Engineer: The target is an anti-sigma factor antagonist, with this sequence: MDLAISTTERKGGTVVTVGGEIDVYTAPLLRDALDQQITAGRVRLVVDLDAVDFLDSTGLGVLVGRLKLVRNQSGTLAIVCTKERILKVFRITGLDKVFTILDSVDEAVTVATEA

The starting binder is a nanobody (VHH): QVQLVESGGGLVQAGGSLRLSCAASGRNPIISLMGWYRQAPGKQRELVAAISFVGSTKYGDFVKGRFTISRGNAKNTVYLQMNSLSVEDTAVYYCAARQGMILFSEWGNPDFYQYWGQGTQVTVSS

The predicted pose of the binder on its target:
Amino acid sequence: MDLAISTTERKGGTVVTVGGEIDVYTAPLLRDALDQQITAGRVRLVVDLDAVDFLDSTGLGVLVGRLKLVRNQSGTLAIVCTKERILKVFRITGLDKVFTILDSVDEAVTVATEA
Amino acid sequence: QVQLVESGGGLVQAGGSLRLSCAASGRNPIISLMGWYRQAPGKQRELVAAISFVGSTKYGDFVKGRFTISRGNAKNTVYLQMNSLSVEDTAVYYCAARQGMILFSEWGNPDFYQYWGQGTQVTVSS
Repeated sequence: MDLAISTTERKGGTVVTVGGEIDVYTAPLLRDALDQQITAGRVRLVVDLDAVDFLDSTGLGVLVGRLKLVRNQSGTLAIVCTKERILKVFRITGLDKVFTILDSVDEAVTVATEA
Repeated sequence: QVQLVESGGGLVQAGGSLRLSCAASGRNPIISLMGWYRQAPGKQRELVAAISFVGSTKYGDFVKGRFTISRGNAKNTVYLQMNSLSVEDTAVYYCAARQGMILFSEWGNPDFYQYWGQGTQVTVSS
């Protein structure tokens, strides 16, 4: 199970692009990547999940925890996702009403930097 | 927890214009999506226009360029500029809002919206 993570700066927001499977074995990699940005003071985050093939409750827990961390620092975390299988995970858990989830990185950066 | 209050409805002659406003209040909502629906007597509620926090828009087919939705500076207020009104535009206009997910394909689905205003009457006379 592999997880690919890359990070870019874009118009004042930080885009963390994730590919592969997010599960109990890989979720710590996602957590650490997000924590590195938050520790460096970058709290206007976009997590792009459009290349993610699997997301379980451990991965959701990472995202919820990081959302709380950035909100405590007056930041924002927006999600990019168009894959119905992944979107269903958010819907089933009710987290579709908690996270701002969009289908465009550019719009997500706007949400993260203008919120 | 979000309350939506519409204003600006009323009576107008055909060919005229109205501007509707909707303000959202309540505890700390980032309102991801706001919009307007309308319902004429005996008809189903139908999408007029919706606008996301980032300014993307969707219009009902019947609008045909006559109406424009916009968000105010505070982004918890939306406006609907209605031009070239006709008798067929007579309806109760409802403000609607949603937090969180803003997938474009759902903007025309009334069940996607979490909060609704009480409605404002628009009456177009011939």

Where is the site?

Analyst: It centres on the target stretch from D96 to D103, which passes from helix into loop. Around it lie the target's helical residues R71, L87, R91, E107, T110 and V111, and loop residue C81. Numbering is sequential along each chain and follows no antibody scheme. All structures and outcomes here are computed, not measured.

Engineer: What does Q99T do in the binder's CDR3?

Analyst: Predicted affinity rises, and this candidate becomes the current lead. The starting design has no reliable placement on the target, whereas T99 hydrogen-bonds to the backbone of target K97. Threonine holds its hydroxyl close to the main chain, which may suit a close approach here.

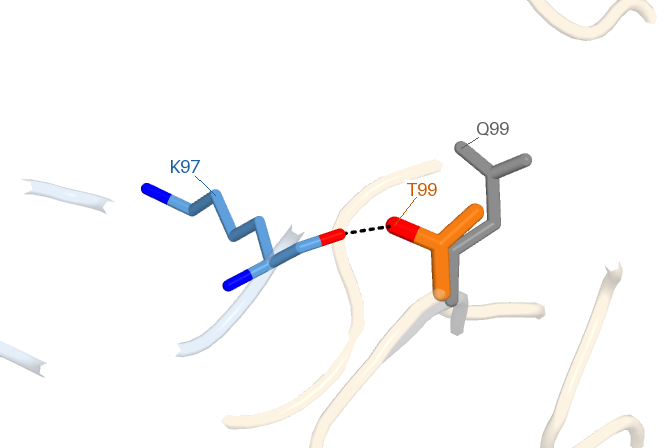
Q99T beside target K97, with the old side chain in gray, the new one in orange and target residues in blue. These views use one predicted model apiece and draw its polar contacts as dashes; the text follows the consensus of the predictions, so the two can differ.

Engineer: And I102H, further along CDR3?

Analyst: It is predicted to be severely damaging. Binder I102 makes a backbone-to-backbone hydrogen bond with target I101 and rests against target L102. With histidine, the binder's position becomes uncertain. A polar ring is probably a poor replacement for an aliphatic side chain next to that leucine.

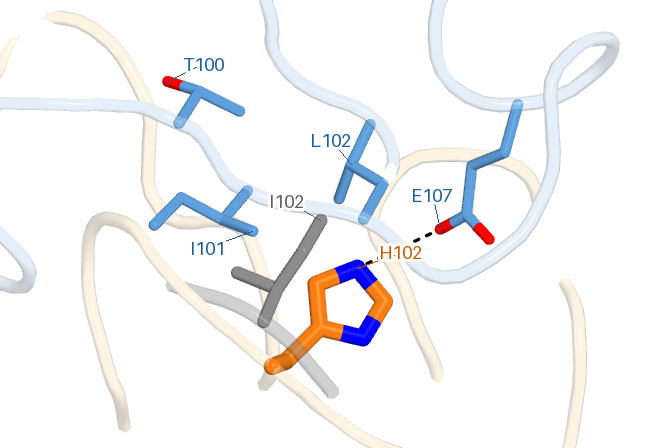
I102H with target T100, I101, L102 and E107.

Engineer: How does V54R in CDR2 fare?

Analyst: Predicted affinity falls steeply. Binder V54 sits against E107, T110 and V111 on a target helix, and the arginine candidate has no dependable docking. Although arginine could in principle pair with that glutamate, it may be too long for a spot that valine fills.

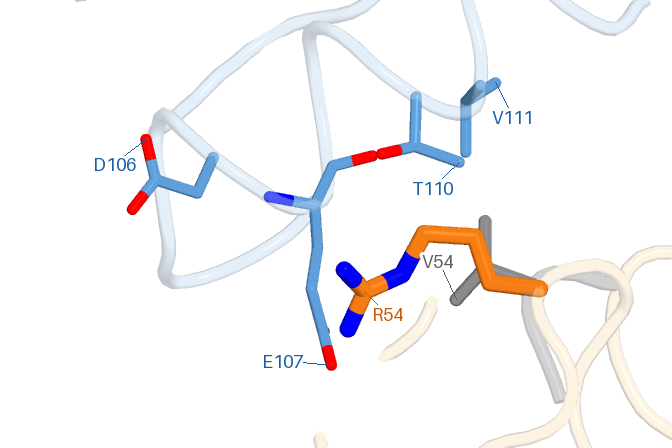
V54R laid onto the earlier design's pose, near target D106, E107, T110 and V111.

Engineer: What about its neighbour, F53I?

Analyst: That substitution is predicted to be advantageous, and it joins Q99T in the current lead. Binder F53 lies against target V111 and E114, while I53 only grazes V111. Reduced contact does not itself explain the gain, though a smaller hydrophobic residue might let CDR2 settle more easily.

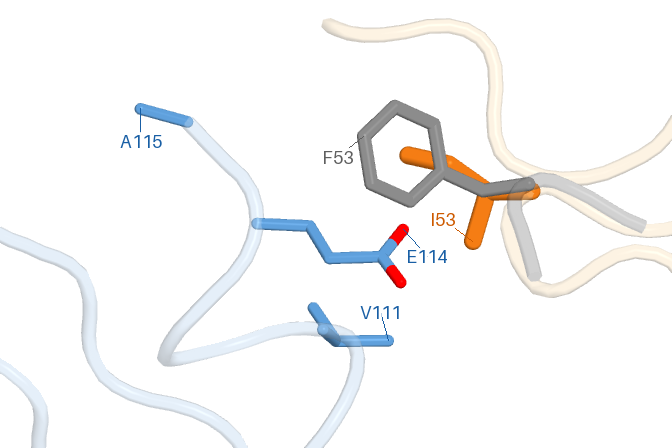
F53I with target V111, E114 and A115.

Engineer: What happens with R98W in CDR3?

Analyst: It is predicted to weaken binding greatly. Binder R98 forms a salt bridge with target D96, and with tryptophan no convincing complex emerges. The likely cost is losing arginine's charged guanidinium tip, which pairs well with a carboxylate.

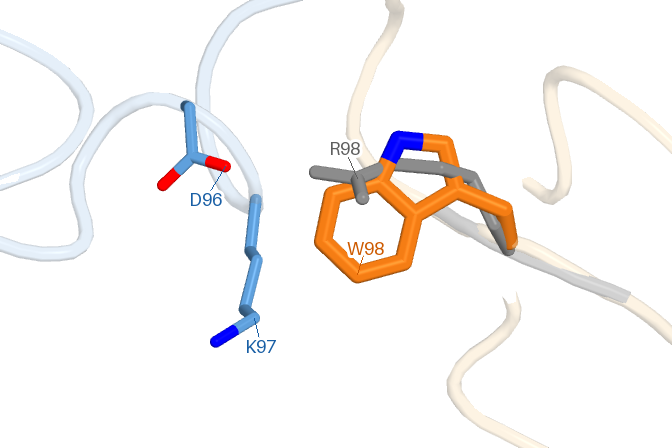
R98W placed on the earlier design's pose, beside target D96 and K97.

Engineer: And L103W, in the same loop?

Analyst: Predicted affinity falls sharply. Binder L103 nestles against target L87 and L102, a hydrophobic patch, but the tryptophan candidate cannot be placed reliably. Tryptophan is hydrophobic too, so its size or flat shape is the probable trouble.

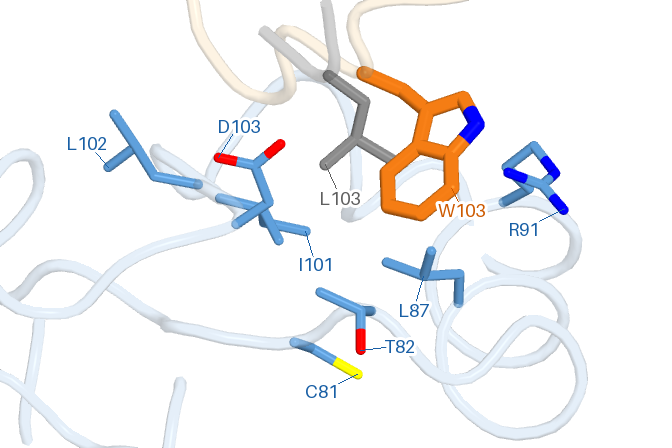
L103W among target residues including C81, L87, R91, I101 and L102.

Engineer: What does L103V give?

Analyst: This is also predicted to be very damaging. Where leucine sits firmly against target L87 and L102, valine only brushes target L87, I101 and D103. Being one carbon shorter, it seems to lack the reach to fill the patch.

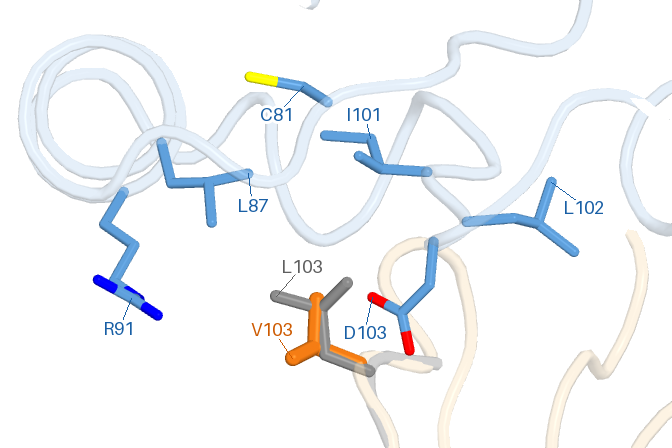
L103V with target C81, L87, R91, I101, L102 and D103.

Engineer: How about R98Y?

Analyst: Predicted affinity falls far below that of the current lead. The salt bridge to target D96 is no longer possible, and the binding arrangement is unresolved. Tyrosine can donate a hydrogen bond, but its neutral hydroxyl apparently cannot stand in for guanidinium.

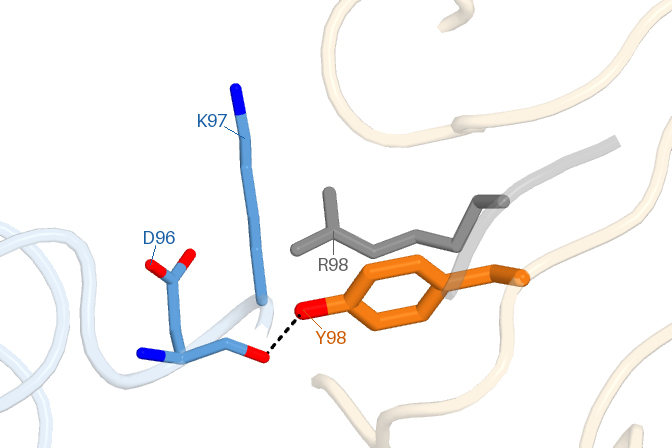
R98Y next to target D96 and K97.

Engineer: What is the effect of G100I in CDR3?

Analyst: It is predicted to weaken binding severely. Binder G100 skims the target from D96 through I101, and isoleucine leaves the binder without a trustworthy placement. Those light contacts may mean that the chains run too close together to admit a bulky side chain.

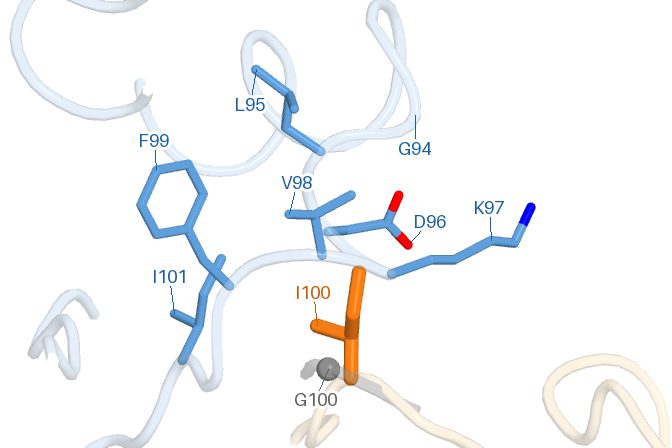
G100I laid onto the earlier design's pose, with target G94 through F99 and I101.

Engineer: And I30R, over in CDR1?

Analyst: It is predicted to strengthen binding, so the current lead becomes I30R/F53I/Q99T. Binder I30 has no consistent target contact, whereas R30 lies against target R71. That brings two positive charges together, which would ordinarily be unfavorable. Arginines can stack, and the added contact may outweigh the repulsion, but the contacts do not settle the reason.

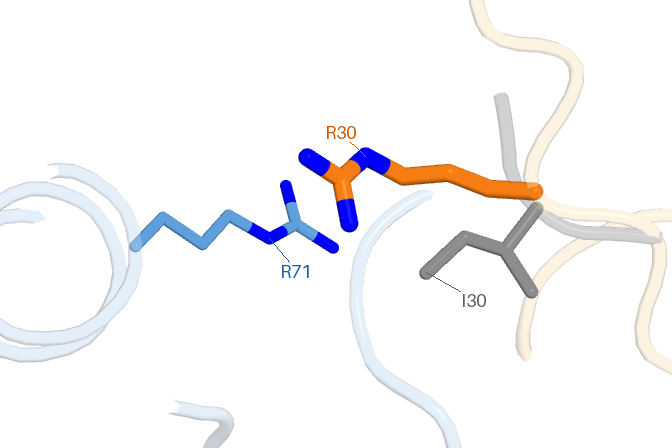
I30R beside target R71.

Engineer: Where does I102Y leave things?

Analyst: Predicted affinity falls, so I102 stays. Like isoleucine, tyrosine rests on target T100 and L102 and keeps the backbone hydrogen bond with target I101. It adds a hydrogen bond to target E107, as does binder S52, but binder R98 loses its hydrogen bond to the backbone of target D96. The ring may shift the loop, at a cost the new bonds do not repay.

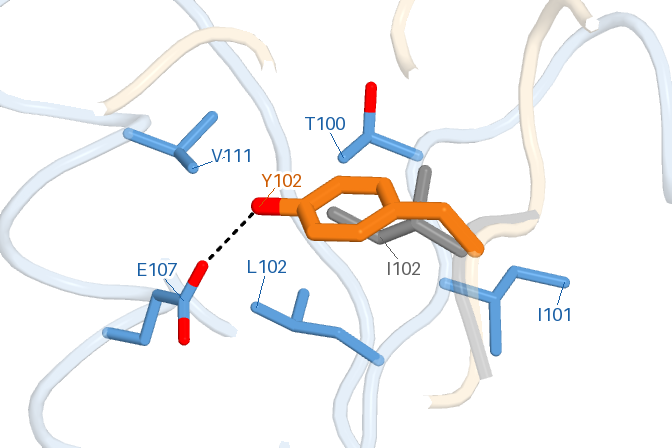
I102Y with target T100, I101, L102, E107 and V111.

Engineer: What about R98K?

Analyst: The substitution is predicted to be highly damaging. In the current lead, R98 engages target D96 through both a salt bridge and a hydrogen bond to its backbone. Lysine keeps the charge yet yields no reliable complex. Taken with the aromatic replacements, this suggests that arginine's reach and hydrogen-bonding geometry matter, beyond charge alone.

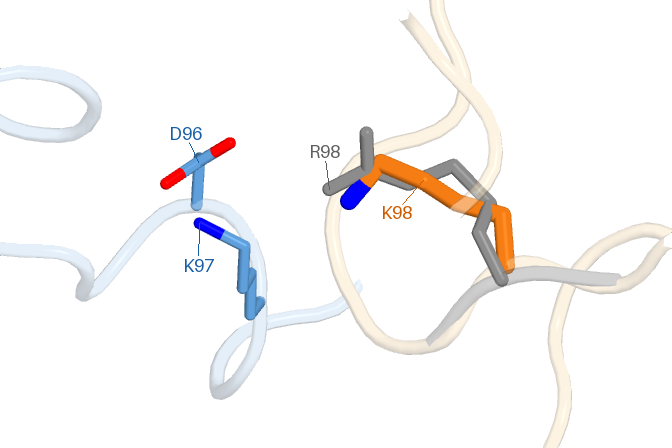
R98K placed on the earlier design's pose, near target D96 and K97.

Engineer: How does I102P compare with the current lead?

Analyst: Its predicted affinity falls a long way. Isoleucine's contacts with target T100, I101 and L102 give way to an uncertain docking. Proline lacks an amide hydrogen and constrains the main chain, so it plausibly disrupts the backbone pairing with target I101.

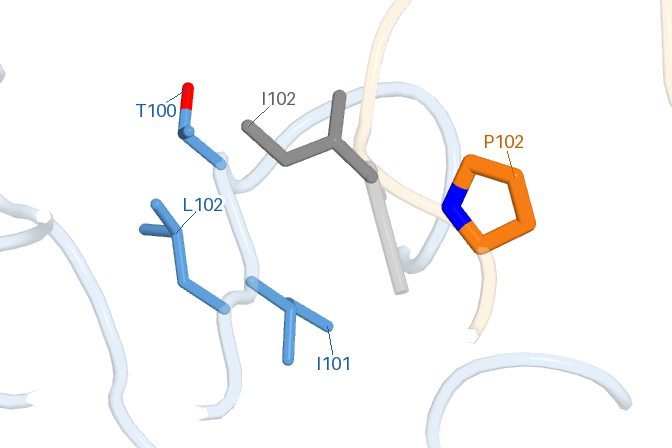
I102P laid onto the earlier design's pose, with target T100, I101 and L102.

Engineer: And G100W?

Analyst: It is predicted to weaken binding drastically. Glycine's light contact along target D96 to I101 is replaced by no clear binding mode. The largest side chain would be hard to accommodate if the chains need to approach closely.

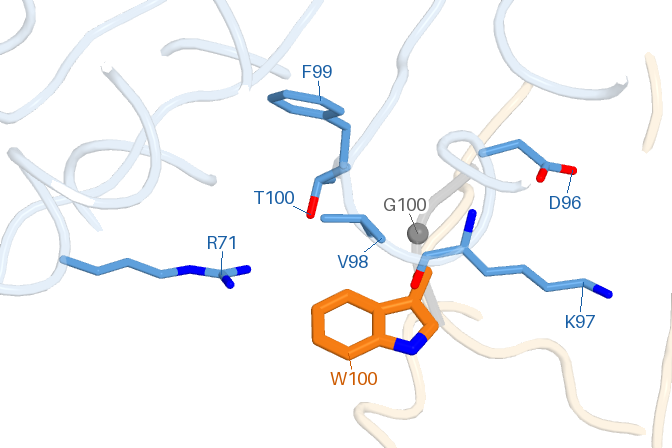
G100W with target R71 and D96 through T100.

Engineer: What comes of T99Y?

Analyst: Predicted affinity falls heavily. Threonine's hydrogen bond to the backbone of target K97 disappears, and tyrosine makes only glancing contact with target D96 and K97. Binder R30 also loses its contact with target R71, suggesting that the ring displaces more than its own loop.

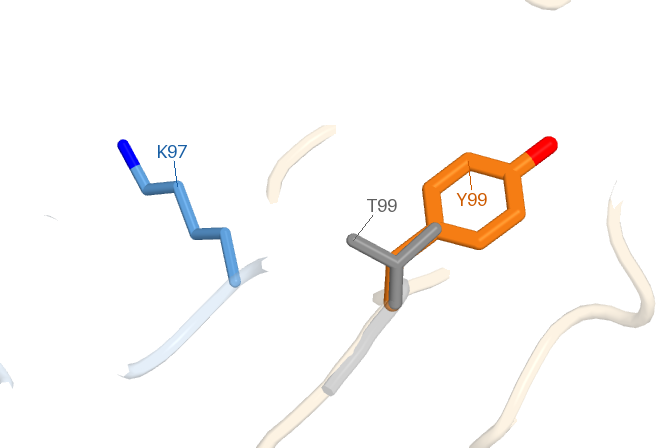
T99Y beside target K97.

Engineer: What does G100Y do?

Analyst: It is predicted to be very damaging. Glycine lies lightly along target D96 to I101, while the tyrosine candidate has no credible placement. Branched and aromatic replacements fare alike, pointing to a lack of room or a need for glycine's backbone flexibility.

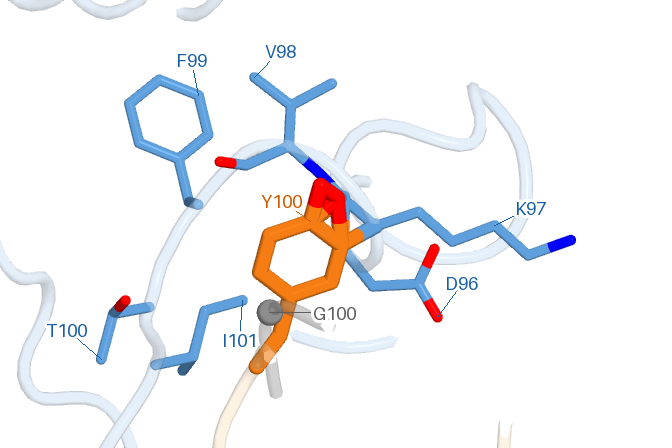
G100Y alongside target D96 through I101.

Engineer: How about L103G?

Analyst: Predicted affinity falls steeply. In the current lead, L103 presses against target L87, L102 and D103. Glycine removes that side chain, and the complex becomes ill-defined. Together with valine and tryptophan, it suggests that the patch needs something close to leucine's size and shape.

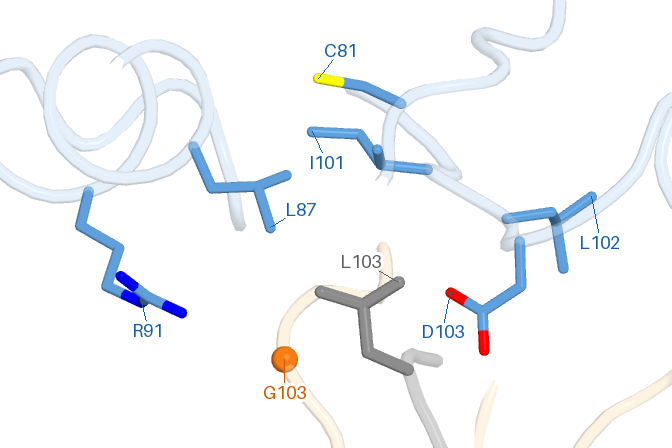
L103G with target C81, L87, R91, I101, L102 and D103.

Engineer: And V54R, now with I30R/F53I also present?

Analyst: It is again predicted to weaken binding greatly. Valine still rests on target E107, T110 and V111, and arginine again gives no dependable docking. The same outcome in both backgrounds suggests a local mismatch with that helix.

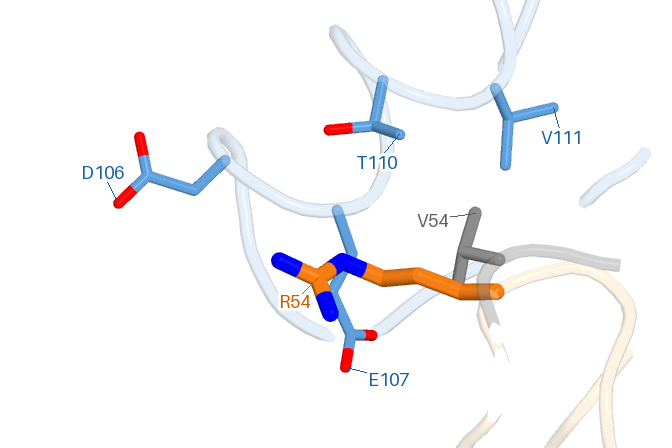
V54R near target D106, E107, T110 and V111.

Engineer: Which candidate ranks highest overall?

Analyst: I30R/F53I/Q99T, which has a confidently modelled interface and is predicted to bind far better than the start. Its sequence is: QVQLVESGGGLVQAGGSLRLSCAASGRNPRISLMGWYRQAPGKQRELVAAISIVGSTKYGDFVKGRFTISRGNAKNTVYLQMNSLSVEDTAVYYCAARTGMILFSEWGNPDFYQYWGQGTQVTVSS

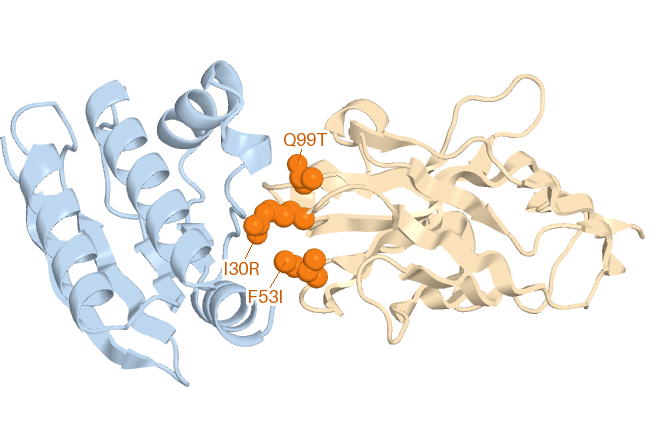
The whole final complex, with the target in pale blue, the binder in pale orange and the side chains that differ from the start as orange spheres.

Engineer: So what does this target want from a binder?

Analyst: The predictions favor a CDR3 that runs closely along the target's main chain. Binder M101 makes backbone hydrogen bonds with target D96 and F99 and lies against target R91, D96 and I101, while binder I102 continues the backbone pairing with target I101. Within that binder loop, the preferences are arginine at 98 for the target's aspartate, a small hydrogen-bonding threonine at 99, glycine at 100, aliphatic isoleucine at 102 and leucine at 103 for the hydrophobic patch.

In CDR2, they favor compact hydrophobic residues, I53 and V54, against the target helix around V111. In CDR1, they favor R30 beside target R71, despite the like charges. The model also has binder S56 hydrogen-bonding to target E107, binder E106 forming a salt bridge with target R91, and binder Q114 resting on target K97, though no substitution tests these or M101.

On the binder, the predictions argue against bulk at 99 or 100, lysine or aromatics at 98, histidine, tyrosine or proline at 102, a smaller or much larger residue at 103, and arginine at 54. Keeping a charge or adding a hydrogen bond appears to count for little unless the side chain also fits.